The target is a DUF2796 domain-containing protein from Methylotuvimicrobium.

Target sequence: MKSRIFIPFLSICLFSAATLAEKRHHDAHTHGAAELNIVIENDTVLIEFESPAVNLIGFEHKPRTDAQQLELQKALALLNDVEIIVSFEKGECRVTETHIRGPFDNADQEEPEHGKREEHSEFHATYSFSCQDASVIGSVSTRLFDHFPGFEAIRVRWVGSKGQGSALLNNQSTIFSIE

Starting antibody Fv, numbered sequentially along each chain: VH: QVQLQQSGPGLVKPSGTLSLTCAVSGALISFIFQWSWVRQSPGRGLEWIGGIDHSGNTDYSPSLKSRVTMSVDQPKNQFSLHLTSVTAADTAVYYCARKIFRFDYWGQGTLVTVSS VL: DIQLTQSPSSLSVSVGDRVTITCRASQAIGNKLAWYQQKPGKAPKLLLYAADILKSGVPSRFSGSGSGTDFTLTISSLQPEDFATYYCQHTNDRTFFGGGTKVEIK

All structures and outcomes here were computed, so every statement about binding is a prediction and not a measurement.

The first mutant changed VH phenylalanine 31 to glycine and VH isoleucine 32 to phenylalanine, and was predicted to be strongly deleterious. In the starting design these CDR-H1 residues lay against the target's strands, VH Phe31 on Asn37, Ile38, Val39, Arg157 and Val159, and VH Ile32 on Val39, Leu46, Ile47 and Glu48. The mutant could not be placed reliably. Removing one ring and adding another next door plausibly spoiled the fit, though the two effects could not be separated.

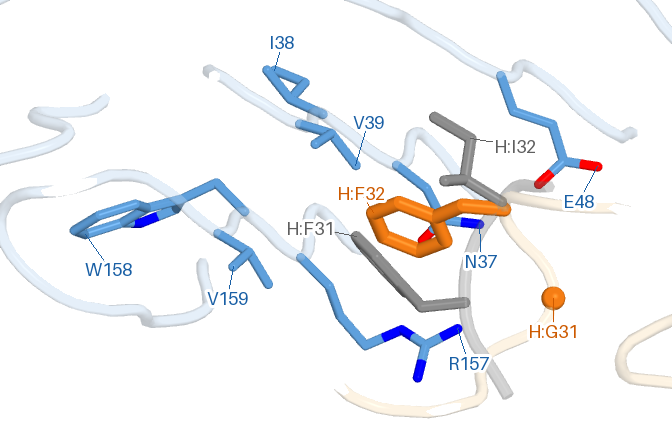
VH Phe31 to glycine and Ile32 to phenylalanine, with old side chains gray, new ones orange, and target residues including Val39 and Arg157 blue. Each close-up shows one of several predicted models, with close polar atoms joined by dashes; the discussion ignores those that don't recur across predictions.

Changing VL lysine 32 to glutamine was predicted to be beneficial. The CDR-L1 lysine had hydrogen-bonded to the backbone of target Thr98, whereas glutamine only grazed Thr98 and His99. The antibody shifted, VH His54 left target Glu48, and CDR-H1 gained packing on target Asn37, Ile38 and Trp158. The benefit may have come from that repositioning, since the local contacts did not explain it. This became the best design so far.

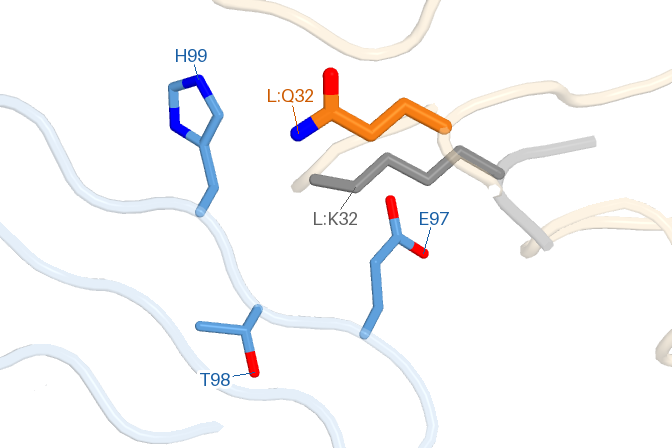
VL Lys32 to glutamine, beside target Glu97, Thr98 and His99.

Substituting VH glycine 56 to tyrosine, VH arginine 98 to tyrosine and VH phenylalanine 101 to histidine gave a mutant predicted to be strongly deleterious. No dependable pose emerged. VH Gly56 had made no steady contact, but in CDR-H3, VH Arg98 had paired with target Glu41 and VH Phe101 had lain across target Glu97, His99, Thr126, Tyr127 and Ser128. Losing the charge or making the ring smaller and more polar could each have been costly.

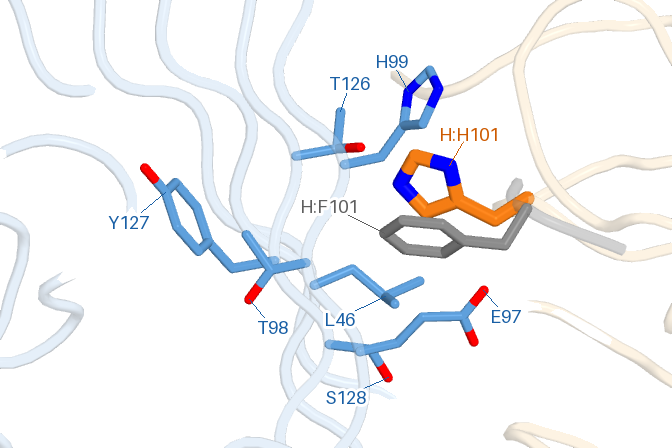
VH Phe101 to histidine, laid onto the earlier pose, near target Glu97, His99 and Tyr127.

The next mutant took VH isoleucine 32 to leucine, VH histidine 54 to tyrosine and VH serine 55 to arginine, a combination predicted to be beneficial. Neither CDR-H2 residue had been in steady contact. Now, in a shifted pose, VH Tyr54 hydrogen-bonded to target Arg157, and VH Arg55 formed salt bridges with target Glu35 and Glu50, acids well suited to a long, positive side chain. VH Leu32 gave up target Asn37 and Ile38 but added a backbone hydrogen bond to Glu48. All three substitutions were carried forward.

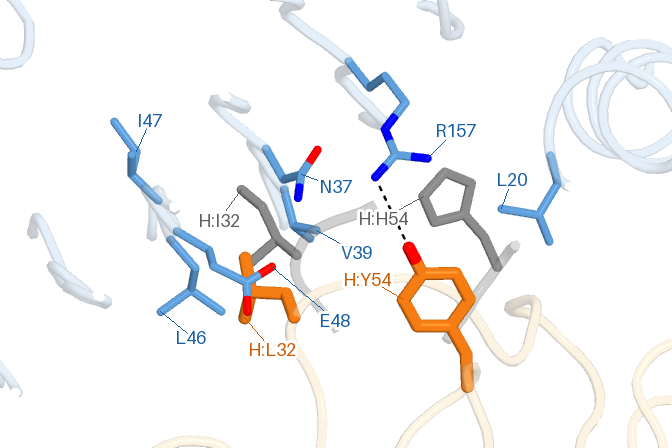
VH Ile32 to leucine and His54 to tyrosine, with target Leu46, Glu48 and Arg157.

Reverting VH leucine 32 to isoleucine was predicted to be neutral. Isoleucine recovered the packing on target Asn37 and Ile38 and lacked the backbone bond to Glu48. Either isomer apparently served, which suggested that the preceding gain came from CDR-H2. Leucine was retained.

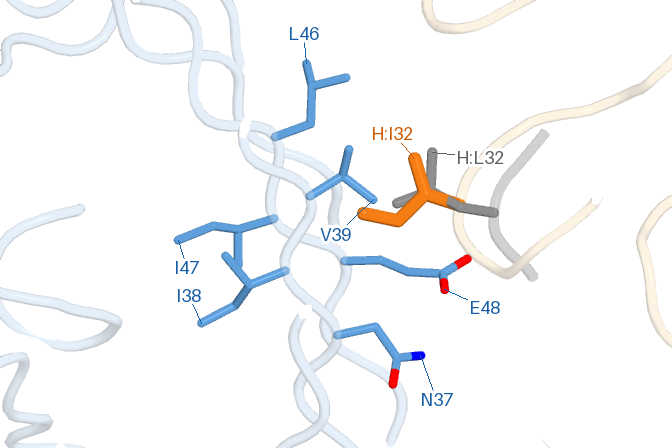
VH Leu32 to isoleucine, against target Val39, Leu46 and Glu48.

Together, VH leucine 28 to isoleucine, VH phenylalanine 33 to tyrosine and VL asparagine 31 to glycine were predicted to be deleterious. VH residue 28 made no steady contact in either form. VH Tyr33 kept the packing on target Val39 and Leu46 and added a hydrogen bond to Glu41, but glycine lost VL Asn31's bond to the target Thr96 backbone. The pose moved and VH Phe101 left target Tyr127, so the new bond evidently did not offset the other changes.

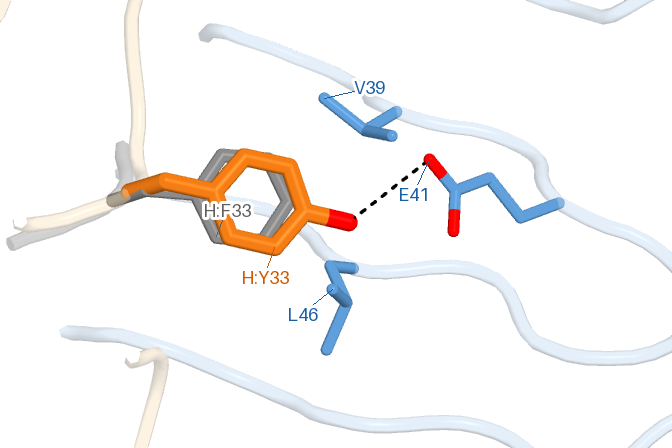
VH Phe33 to tyrosine, near target Val39, Glu41 and Leu46.

On its own, VH leucine 32 to phenylalanine was predicted to be deleterious. The ring kept leucine's packing partners and even reached target Thr126, but the pose shifted and the backbone bond to Glu48 disappeared. Since isoleucine had managed without that bond, the likelier problem was the ring's bulk or shape.

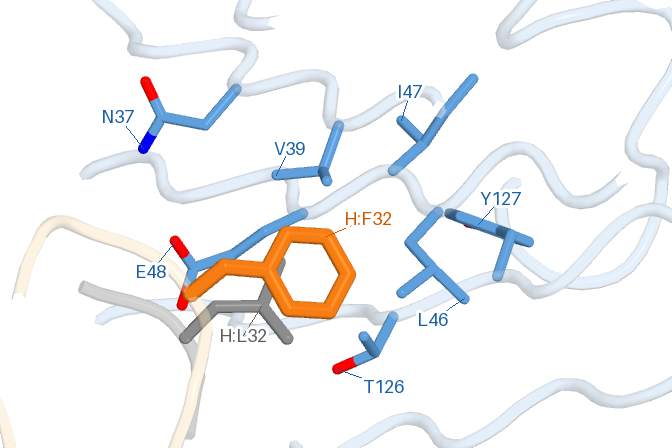
VH Leu32 to phenylalanine, among target Val39, Leu46, Glu48 and Thr126.

A mutant combining VH alanine 27 to valine, VH leucine 32 to tryptophan and VH arginine 55 to aspartate was predicted to be strongly deleterious. VH Val27 merely brushed target Val159, and VH Trp32 put a still larger ring on the Val39 and Leu46 patch. In the altered pose, VH Asp55 lay against target His25, with the bridges to Glu35 and Glu50 gone. Crowding and charge repulsion were both plausible causes.

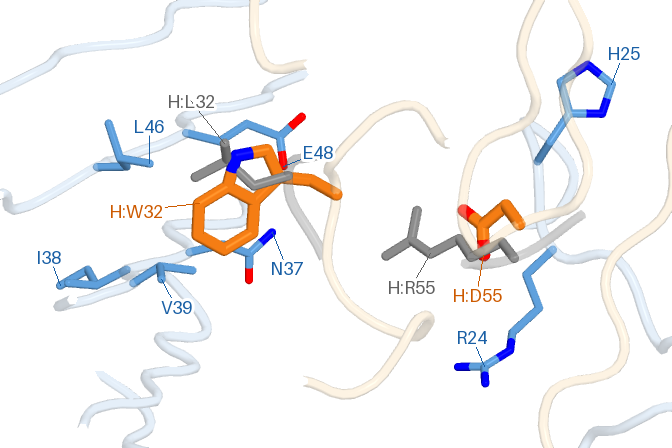
VH Leu32 to tryptophan and Arg55 to aspartate, the old binder laid onto the new pose, with target His25, Val39 and Leu46.

The prediction for VL arginine 94 to lysine was neutral. The CDR-L3 arginine had formed a salt bridge with target Asp108, and lysine made no steady contact, so that pairing outside the main strand surface seemed to contribute little. Arginine stayed.

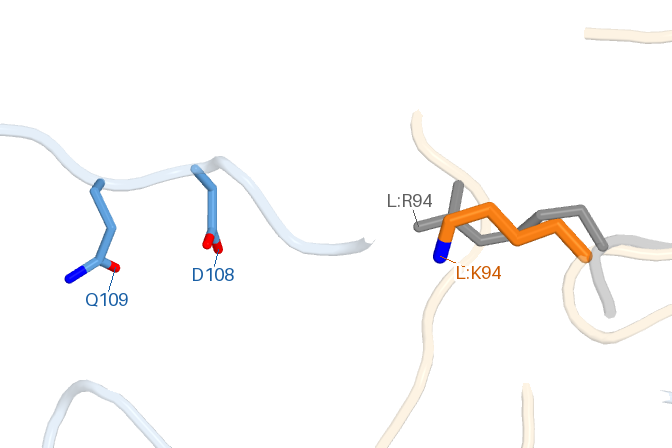
VL Arg94 to lysine, near target Asp108 and Gln109.

Changing VH tyrosine 105 to histidine, VL asparagine 31 to phenylalanine and VL aspartate 93 to asparagine was predicted to be deleterious. VH residue 105 lost a glancing contact with target Glu41, and VL residue 93 gained one with target Arg101. The clearest loss was again VL Asn31's bond to the target Thr96 backbone, which a phenylalanine side chain cannot make, although it was not tested alone.

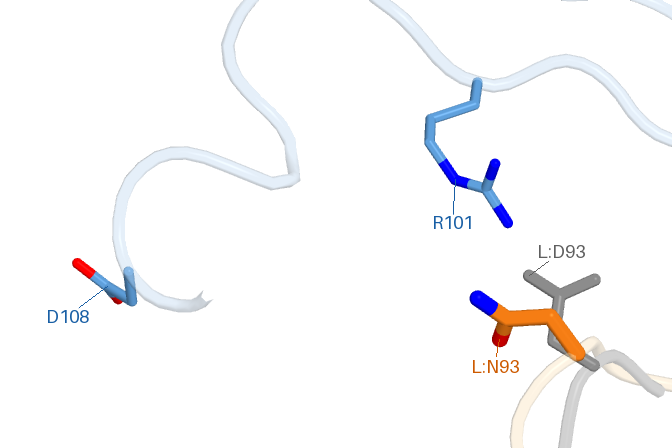
VL Asp93 to asparagine, with target Arg101 and Asp108.

Pairing VH arginine 55 to aspartate with VL aspartate 93 to serine was predicted to be strongly deleterious. VL Asp93 had held no steady contact, and serine only skimmed target Arg101. VH Asp55 forfeited the bridges to target Glu35 and Glu50 and settled by Arg24. As the antibody moved, its hydrogen bonds to target Glu48, Arg157 and Thr96 also broke. Reversing the charge opposite the glutamates was the likelier cause.

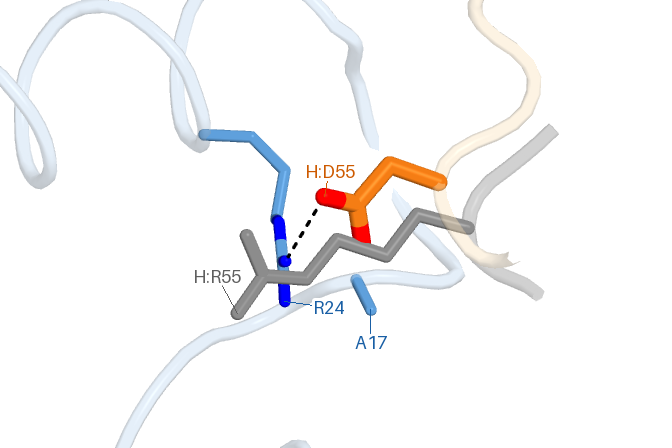
VH Arg55 to aspartate, the old binder laid onto the new pose, near target Ala17 and Arg24.

The single substitution of VH arginine 102 to isoleucine was predicted to be strongly deleterious. The arginine had formed a salt bridge with target Glu97, while the short, nonpolar isoleucine found no steady partner. The pose changed, costing the hydrogen bonds to target Glu48 and Thr96 and VH Phe101's packing on target Tyr127. This charge pair therefore appeared to anchor CDR-H3 and help position the other loops.

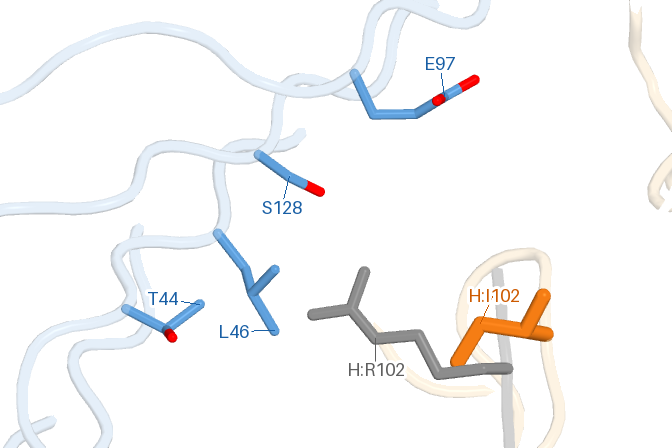
VH Arg102 to isoleucine, beside target Glu97 and Ser128.

Shrinking VH phenylalanine 31 to valine was predicted to be deleterious. Valine still touched target Asn37 and Arg157 but no longer reached Val39, Trp158 or Val159. The antibody shifted and lost its hydrogen bonds to target Glu48 and Arg157. Hydrophobicity alone was apparently insufficient where a broad ring had spanned neighbouring strands.

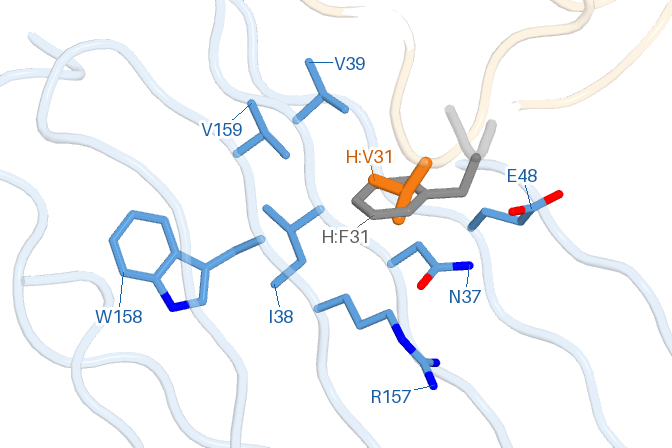
VH Phe31 to valine, with target Asn37, Val39, Arg157 and Val159.

Trimming VH isoleucine 100 to valine and VL isoleucine 53 to valine was predicted to be beneficial. Each valine kept its predecessor's partner, target Leu46 for VH Val100 and target Thr96 for VL Val53. VH Phe31 left target Trp158, but VH Phe101 gained packing on target Thr98, VH Arg102 a hydrogen bond to target Ser128, and VL Ala50 packing on target Thr96. Smaller side chains may have let the loops sit closer, though neither could be credited alone. Both entered the best design so far.

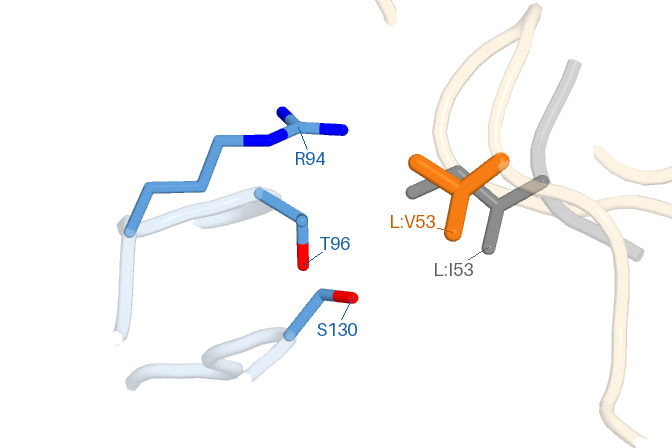
VL Ile53 to valine, near target Arg94, Thr96 and Ser130.

With VH leucine 32 to proline and VL glutamine 32 to methionine, the mutant was predicted to be strongly deleterious. Proline kept target Val39 and Glu48 but lost Leu46, Ile47 and the backbone hydrogen bond. Methionine dropped glutamine's faint contacts, and VL Thr91 lost its bond to target Glu97. Proline's short reach and rigid backbone were reasonable suspects, but methionine could have contributed.

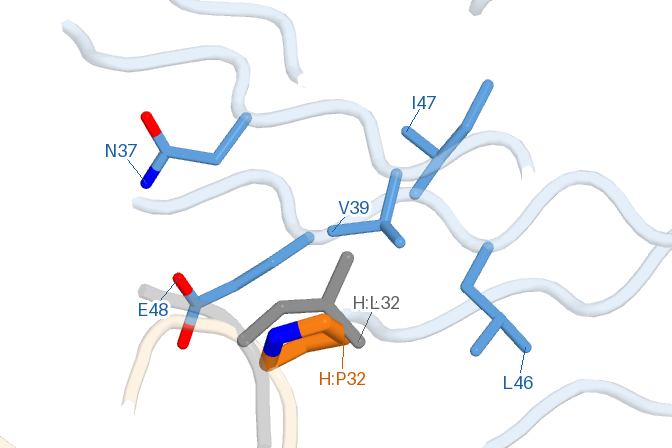
VH Leu32 to proline, against target Val39, Leu46 and Glu48.

Changing VL asparagine 92 to serine was predicted to be neutral. Serine did not keep the asparagine's hydrogen bond to target His99, suggesting that this CDR-L3 contact was dispensable. The substitution was not kept.

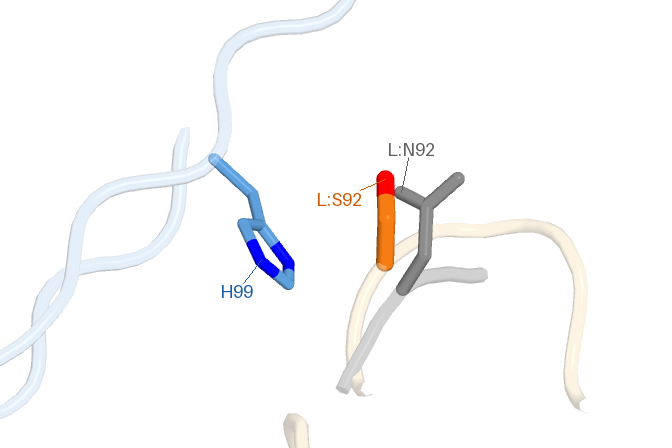
VL Asn92 to serine, beside target His99.

The combination of VH phenylalanine 31 to proline, VH arginine 102 to asparagine and VL asparagine 31 to proline was predicted to be strongly deleterious. VH Pro31 kept only target Asn37. VH Asn102 just grazed target Glu97, without the salt bridge or the bond to Ser128. VL Pro31 lost the bond to target Thr96, and VL Val53 came off that residue too. The VH losses echoed the earlier single substitutions at those positions.

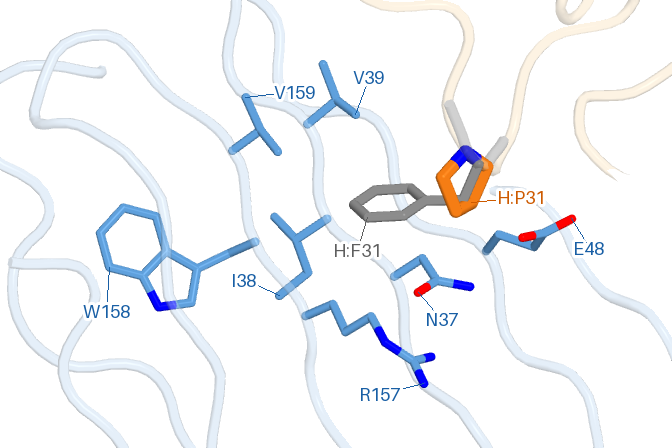
VH Phe31 to proline, with target Asn37, Val39 and Arg157.

The best design overall carried VH Leu32, Tyr54, Arg55 and Val100 with VL Gln32 and Val53. It had a confidently modelled interface and was predicted to bind far better than the start.

Final sequence: VH: QVQLQQSGPGLVKPSGTLSLTCAVSGALISFLFQWSWVRQSPGRGLEWIGGIDYRGNTDYSPSLKSRVTMSVDQPKNQFSLHLTSVTAADTAVYYCARKVFRFDYWGQGTLVTVSS VL: DIQLTQSPSSLSVSVGDRVTITCRASQAIGNQLAWYQQKPGKAPKLLLYAADVLKSGVPSRFSGSGSGTDFTLTISSLQPEDFATYYCQHTNDRTFFGGGTKVEIK

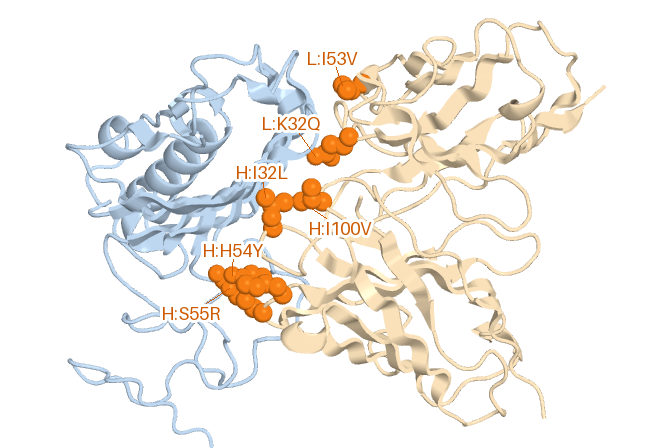
The final complex, target pale blue and antibody pale orange, with side chains that differ from the start as orange spheres.

The predictions favored a binder that covered the target's strands with well-fitted hydrophobic side chains and met its glutamates with arginines. CDR-H1 did best with a broad ring at VH 31, over target Asn37, Val39 and Arg157, and leucine or isoleucine at VH 32, on target Val39 and Leu46. Arginine at VH 102, against target Glu97, had the clearest support among the charges. Combined substitutions also pointed to arginine at VH 55 for target Glu35 and Glu50, tyrosine at VH 54 for target Arg157, and valines at VH 100 and VL 53. On similar, less direct evidence, they favored keeping VH Arg98, VH Phe101 and VL Asn31. Glutamine was preferred to lysine at VL 32, while VL 92 and 94 tolerated conservative changes. The predictions argued against a small residue at VH 31, an aromatic at VH 32 and loss of the charge at VH 102, and, from combinations only, against an acid at VH 55 or prolines in CDR-H1.